Substitutions in a minibinder against a Marinobacter DUF3168 protein

A tryptophan sits on a strand of the target, a DUF3168 domain-containing protein from Marinobacter sp., amid a patch of hydrophobic loop residues. The binder is an 87-residue helical miniprotein. Nothing here is measured: all structures and effects on binding are model predictions.

Target sequence: MSAERAIYEILSTDGGVSQLVGKRIYPITIDQGAGLPAIAYQQISGPREHNVSGAIGWVQSRYQITVWAATYIEAVDLATAVRLAVDGLSGTKASLVIDHIFVVDEGDVSDLFAENTELNIYGKRIDAQIVFKE

Starting binder: SEFVIEGRYEELREILRKIRKENDLFSGLSEEQFWEFVMAVIIYFARYEGDEDVDISNLLDEESVEIFAKKLVEFYKYIEEIKKRRS

In silico complex, binder last:
Amino acid sequence: MSAERAIYEILSTDGGVSQLVGKRIYPITIDQGAGLPAIAYQQISGPREHNVSGAIGWVQSRYQITVWAATYIEAVDLATAVRLAVDGLSGTKASLVIDHIFVVDEGDVSDLFAENTELNIYGKRIDAQIVFKE
Amino acid sequence: SEFVIEGRYEELREILRKIRKENDLFSGLSEEQFWEFVMAVIIYFARYEGDEDVDISNLLDEESVEIFAKKLVEFYKYIEEIKKRRS
């Protein structure tokens, strides 16, 4: 799936995002030894969105982008930067021709950490749909 | 730049799905919630314990997967204990 490479290029070359996380942007899950803040992204495994009906060669995929930080404010700021970097984007990224990216949902990650300030681990979730030519 | 190895990432997905399926403790978590939990465990141990046993680069053999799964179970129980004390 070349959409993973495109997401990495979008996030790693965006000034707002890269100033906050540098290159701490990982497919699927955070790498060991990664500092905070950091980003992980993965394709969501729910109902698949394949070719748009009547649109030959176009694919829709949905990705979950999760940001992690040591404070809530840092997590919010990073999530905002990610949304600004991806929402409404079109063009060619990592050789993938992108028609449009939509942010379709945002929220806090799992309640497991919702009230646990002692661990200082805060996550925000951004779900994006990417329409691209295969 | 070759930051993504397609076969390796799909293999990691299957490893994590197997861990979730084989541990009844995680049955209350959706697949997405489990992924979030896994990331939180990696961050916690890297940040607070310096624990090399949560290195995902080593999840390519059965022994390493079993060690990692044990860490996930231990952390889940630890978080549940914290939540009980605060409720």

The binder's second helix lies across that tryptophan, target W68. Its first helix meets target P27 and I28, and its third reaches target L112, F113 and E118. Every substitution is in the binder, and the starting design is the first lead.

Round 1. E2L changes an N-terminal loop residue with no steady target contact. The substitution is predicted to strongly disfavor binding. The model cannot place the variant reliably, and the contacts do not explain why. The lead stands.

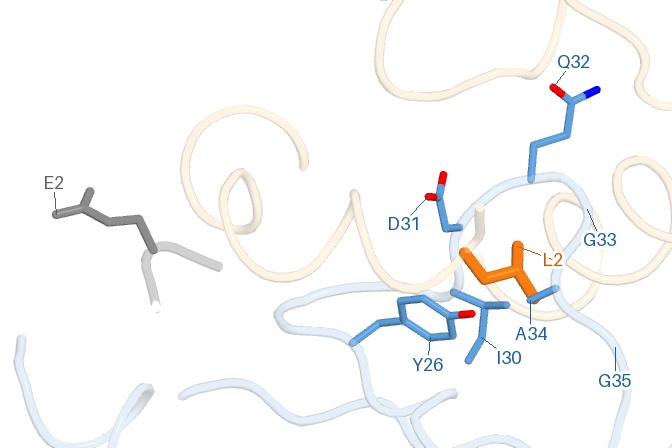
E2L laid onto the earlier pose near target Y26, I30 and D31, with the old side chain gray, the new one orange and target residues blue. Each close-up shows one of several predicted models, with close polar atoms joined by dashes; only those that persist from model to model count as bonds in the text.

Round 2. M39Q+A40L+I42V alters the second helix. M39 packs against target T29, I30, T66 and W68, binder A40 rests on target W68 and F113, and I42 only grazes the target loop from T29 to Q32. In the model, the trio appears to boost binding greatly and becomes the current lead. Q39 hydrogen bonds to target W68 and the I28 backbone, L40 extends to target I121, and V42 settles against target Q32. Binder Y9 also gains hydrogen bonds to target E4 and the Q43 backbone. Polar anchoring beside fuller hydrophobic packing may explain the gain, though no single substitution can be credited.

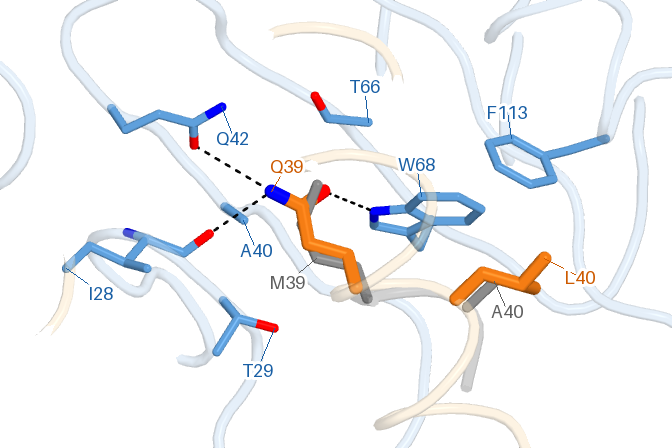
M39Q and A40L with target I28, T29, W68 and F113.

Round 3. Q39D replaces the glutamine that bonds to target I28 and W68. The variant shows far poorer predicted binding and is dropped. No dependable pose emerges. Aspartate is shorter and cannot donate a hydrogen bond, and it would probably bury a charge where neutral methionine and glutamine both fit.

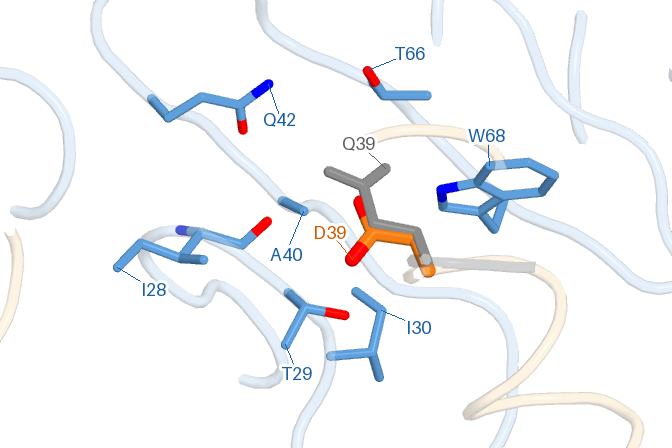
Q39D laid onto the earlier pose, with target I28, T29 and W68.

Round 4. L12D+Q39Y+F75H touches all three helices. L12 leans on target I28, Q39 holds its hydrogen bonds, and F75 just brushes target L119. Against the current lead, the set is computed to be much worse. Its placement is uncertain. A charge beside target I28 or a bulky ring beside W68 could be responsible, but the effects cannot be separated.

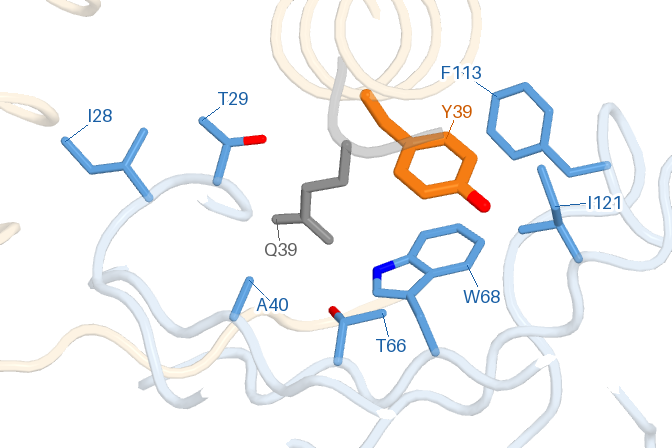
Q39Y laid onto the earlier pose, with target I28, T66 and W68.

Round 5. E32M changes a second-helix residue lying against target I44 and Q64. Predicted engagement of the target stays about the same, and the lead is kept. Methionine touches the same residues, suggesting that a long, flexible side chain serves here with or without a charge.

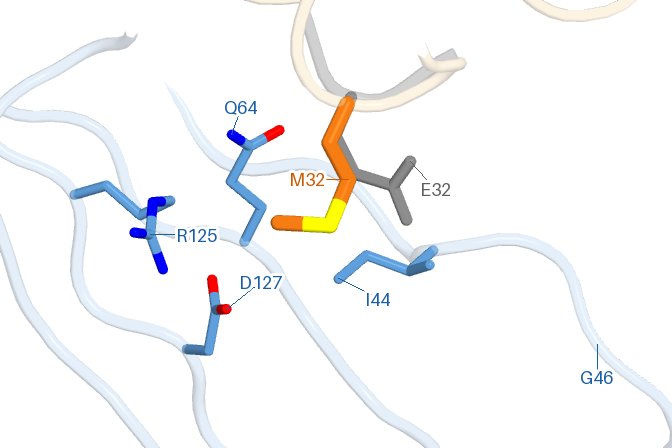
E32M with target I44, Q64 and R125.

Round 6. S1R replaces the N-terminal serine, which hydrogen bonds to target D31. Predicted affinity is lower than for the current lead. Arginine lies against target Y8 instead, and binder F3, I5 and Y9 lose contacts with target R5, P27 and E4. The long side chain seems to displace the N-terminal segment, a cost that new contacts from binder W35 do not offset.

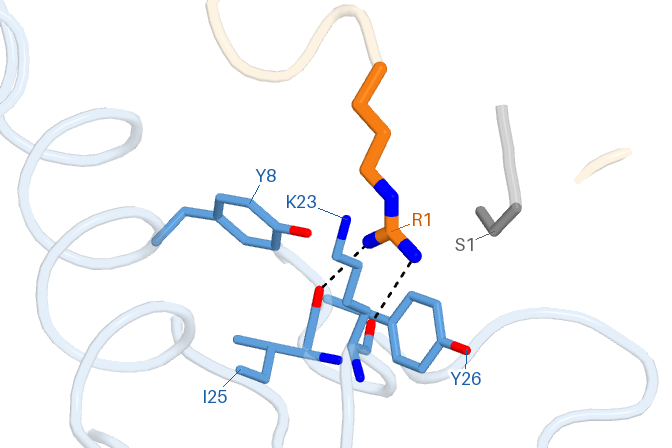
S1R with target Y8, I25 and Y26, the old binder laid onto the new pose.

Round 7. L16S changes a first-helix leucine that scarcely reaches target I28. The substitution strongly disfavors binding in the model. No reliable pose is found. With so little target contact to lose, the leucine may matter mainly for holding the binder's own helices together.

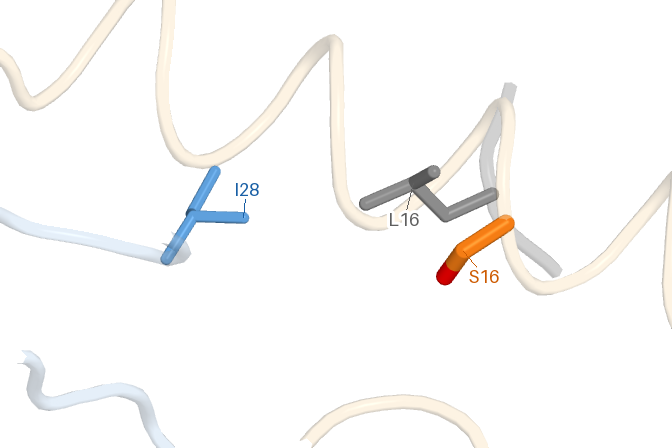
L16S laid onto the earlier pose, with target I28.

Round 8. Y44W enlarges a second-helix ring that rests on target L119 and I121. By prediction, it appears to compromise binding. Tryptophan keeps both partners, but binder Y48 loses its packing against target L119, and Y9 loses its bond to target E4. The larger ring may crowd its neighbor without finding new surface.

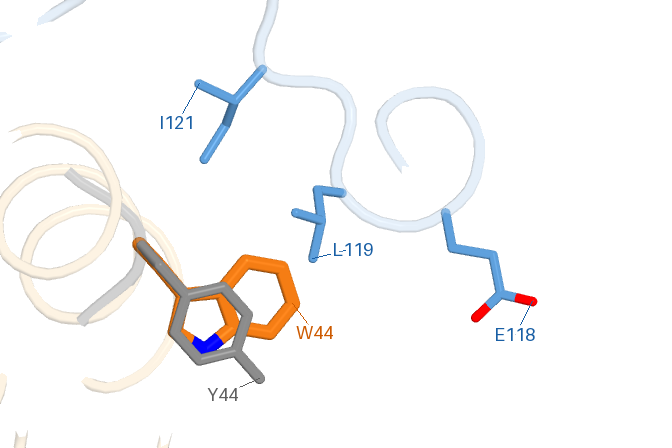
Y44W with target E118, L119 and I121.

Round 9. L16S+L29M+Q39L alters the leucine near target I28, a loop leucine against target L112, and the glutamine bonded to target I28 and W68. The variant shows much poorer computed binding. Its pose is unresolved. Leucine cannot make glutamine's hydrogen bonds, but L16S alone has a comparable effect, so this round says little about the other substitutions.

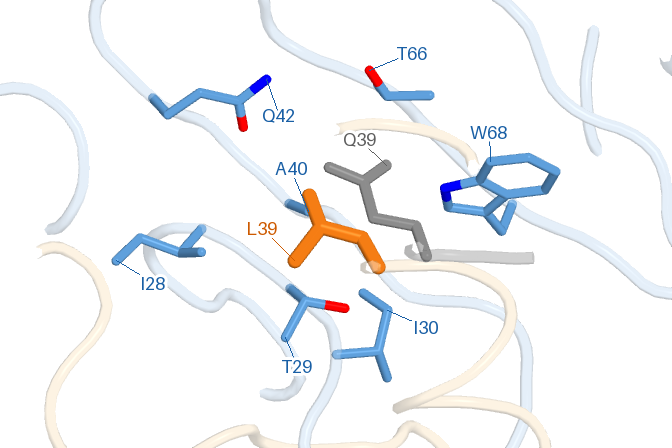
Q39L laid onto the earlier pose, with target I28, T29 and W68.

Round 10. E32H revisits the glutamate against target I44 and Q64. Relative to the current lead, still the round 2 design, the prediction is worse. Histidine keeps target Q64 but trades I44 for R125, and binder F3, I5 and Y9 shed contacts. A short, rigid ring may be unable to follow the path that glutamate and methionine share.

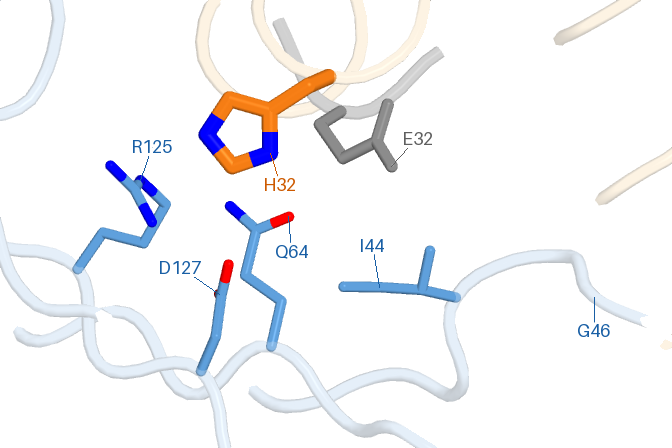
E32H with target I44, Q64 and R125.

Round 11. F3E+W35Y+L40F changes three hydrophobic contacts: F3 on target R5 and Y8, W35 on target I28 and Q42, and L40 on target W68, F113 and I121. Modelled engagement wanes sharply. The variant has no trustworthy pose. Lost packing at positions 3 and 35 or crowding at 40 could each contribute.

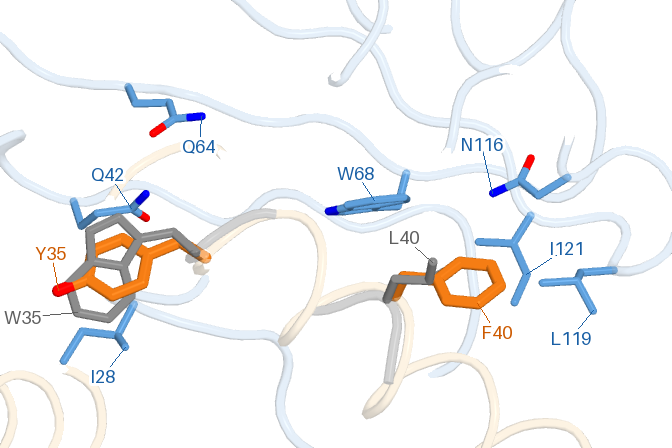
L40F and W35Y laid onto the earlier pose, with target I28, Q42, W68 and I121.

Round 12. A46S adds a hydroxyl to a second-helix residue that sits against target Q32. Predicted affinity is higher, and the variant becomes the current lead. Serine only skims target Q32 and G33, and binder Y9 loses several contacts, so the contacts do not account for the gain. A small polar group may simply suit this loop's exposed backbone.

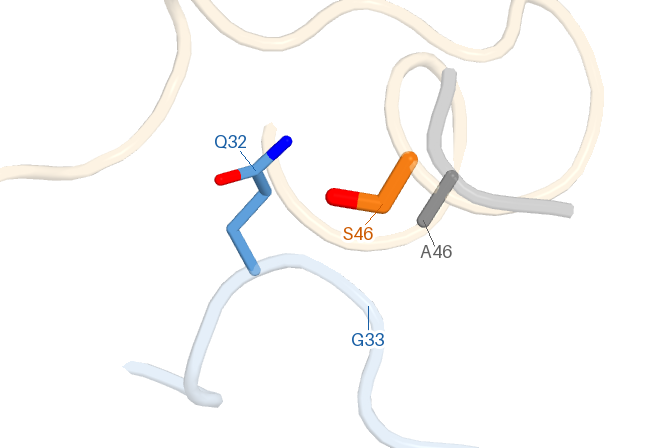
A46S with target Q32 and G33.

Round 13. I82V shortens a third-helix residue with no steady target contact. Its predicted influence on binding is neutral, and the lead is unchanged. Valine picks up target N116, while binder E2 and F3 lose contacts at the far end. The position looks peripheral.

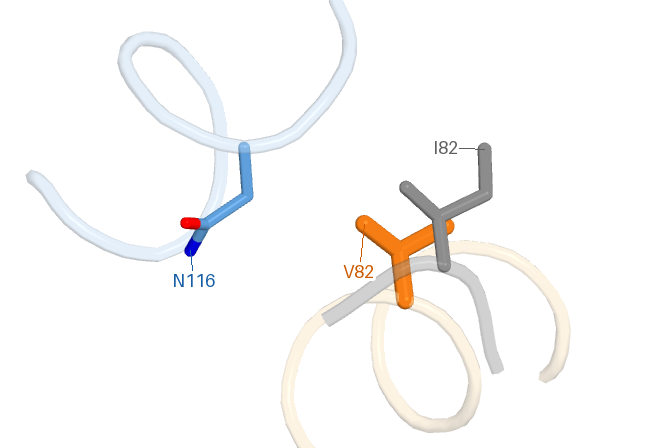
I82V with target N116.

Round 14. F3V+L16R+R47Q replaces the ring on target R5 and Y8, the leucine near target I28, and a second-helix arginine bonded to the target N120 backbone. In the model, the set appears to compromise binding severely. The pose shifts, V3 and R16 make no steady target contact, and Q47 merely grazes target L36. Each change could contribute, and arginine at 16 may disturb the binder's core as serine seems to.

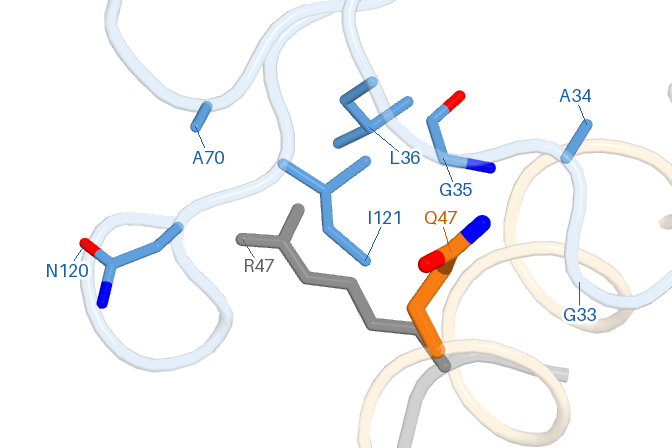
R47Q with target L36, N120 and I121.

Round 15. Y9V+F75T+R86Y alters both outer helices. Y9 lies on target E4 and P27, F75 brushes target L119, and R86 bonds to the target E115 backbone and pairs with E118. The variant shows far poorer predicted binding. The binder shifts: V9 touches target E4, P27 and I28, and T75 meets target F113, but Y86 keeps neither polar link. Losing the salt bridge and two aromatic side chains plausibly loosens the fit, with no single cause isolated.

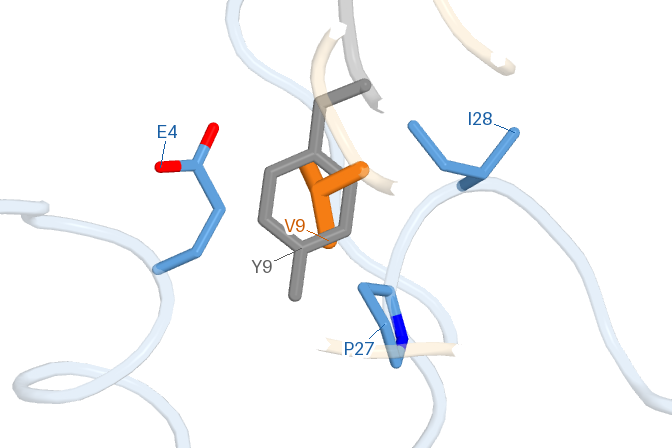
Y9V with target E4, P27 and I28.

Round 16. E36Q neutralizes a second-helix glutamate that touches target V109, hydrogen bonds to target Q64 and the S110 backbone, and forms a salt bridge with target R125. The computed result is better, making this the current lead. Glutamine retains only packing against target Q64 and V109, while binder R13 gains a bond to target Q42 and Y9 returns to target I28. Burying the charge may have cost more than its polar bonds repaid.

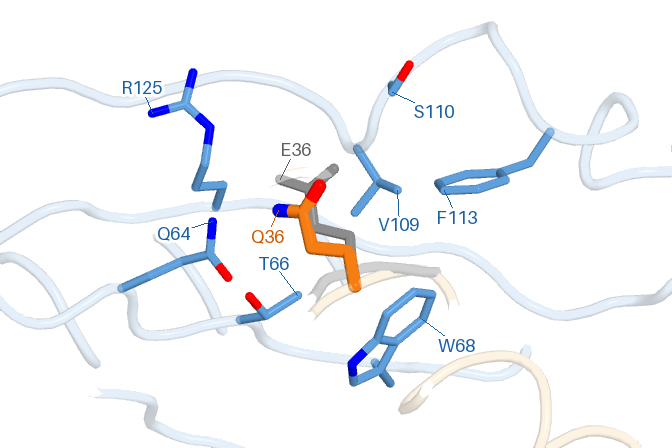
E36Q with target Q64, V109, S110 and R125.

Round 17. Q33E puts a charge on a second-helix residue resting against target S110. Predicted engagement wanes steeply, and the lead stands. Glutamate still touches S110, but binder R13 loses its bond to target Q42, and F3 and I5 lose packing. Repulsion from nearby target D111 is possible, though the contacts do not establish it.

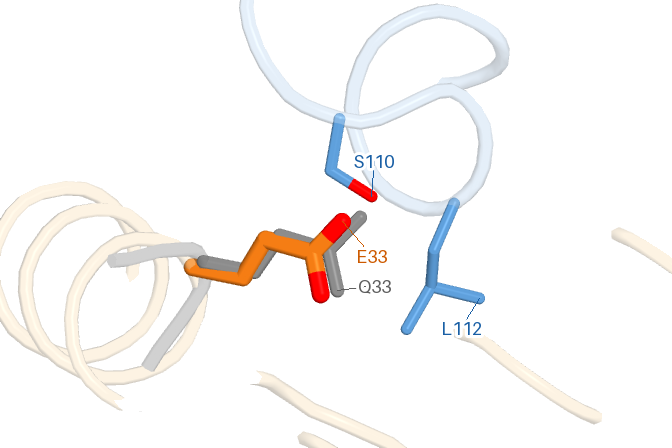
Q33E with target S110 and L112.

The best design is the round 16 lead, carrying E36Q+M39Q+A40L+I42V+A46S. It has a confidently modelled interface and is predicted to bind far better than the start.

Final binder: SEFVIEGRYEELREILRKIRKENDLFSGLSEEQFWQFVQLVVIYFSRYEGDEDVDISNLLDEESVEIFAKKLVEFYKYIEEIKKRRS

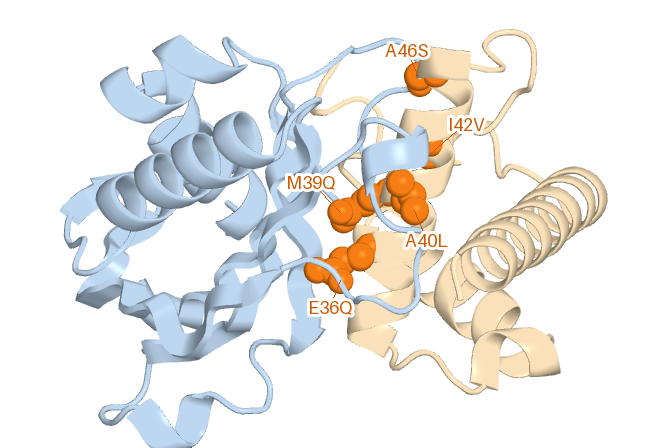
The final complex, with the target pale blue, the binder pale orange and side chains that differ from the start as orange spheres.

The predictions favor a second helix that covers target W68, F113, L119 and I121 with binder L40, I43 and Y44, while Q39 hydrogen bonds to target W68 and the I28 backbone. They favor neutral glutamines at binder positions 33 and 36, a long flexible side chain at 32, and serine at 46, which in the final model bonds to the target G33 backbone. At the edges, binder F3 and Y9 pack near the target's first helix, and R13, R47 and R85 supply polar links, though none of these is tested alone. The predictions argue against acidic residues at 33, 36 or 39, histidine at 32, tryptophan at 44, and arginine at 1. They also favor keeping E2 and L16, whose replacement is costly even when they have little contact with the target.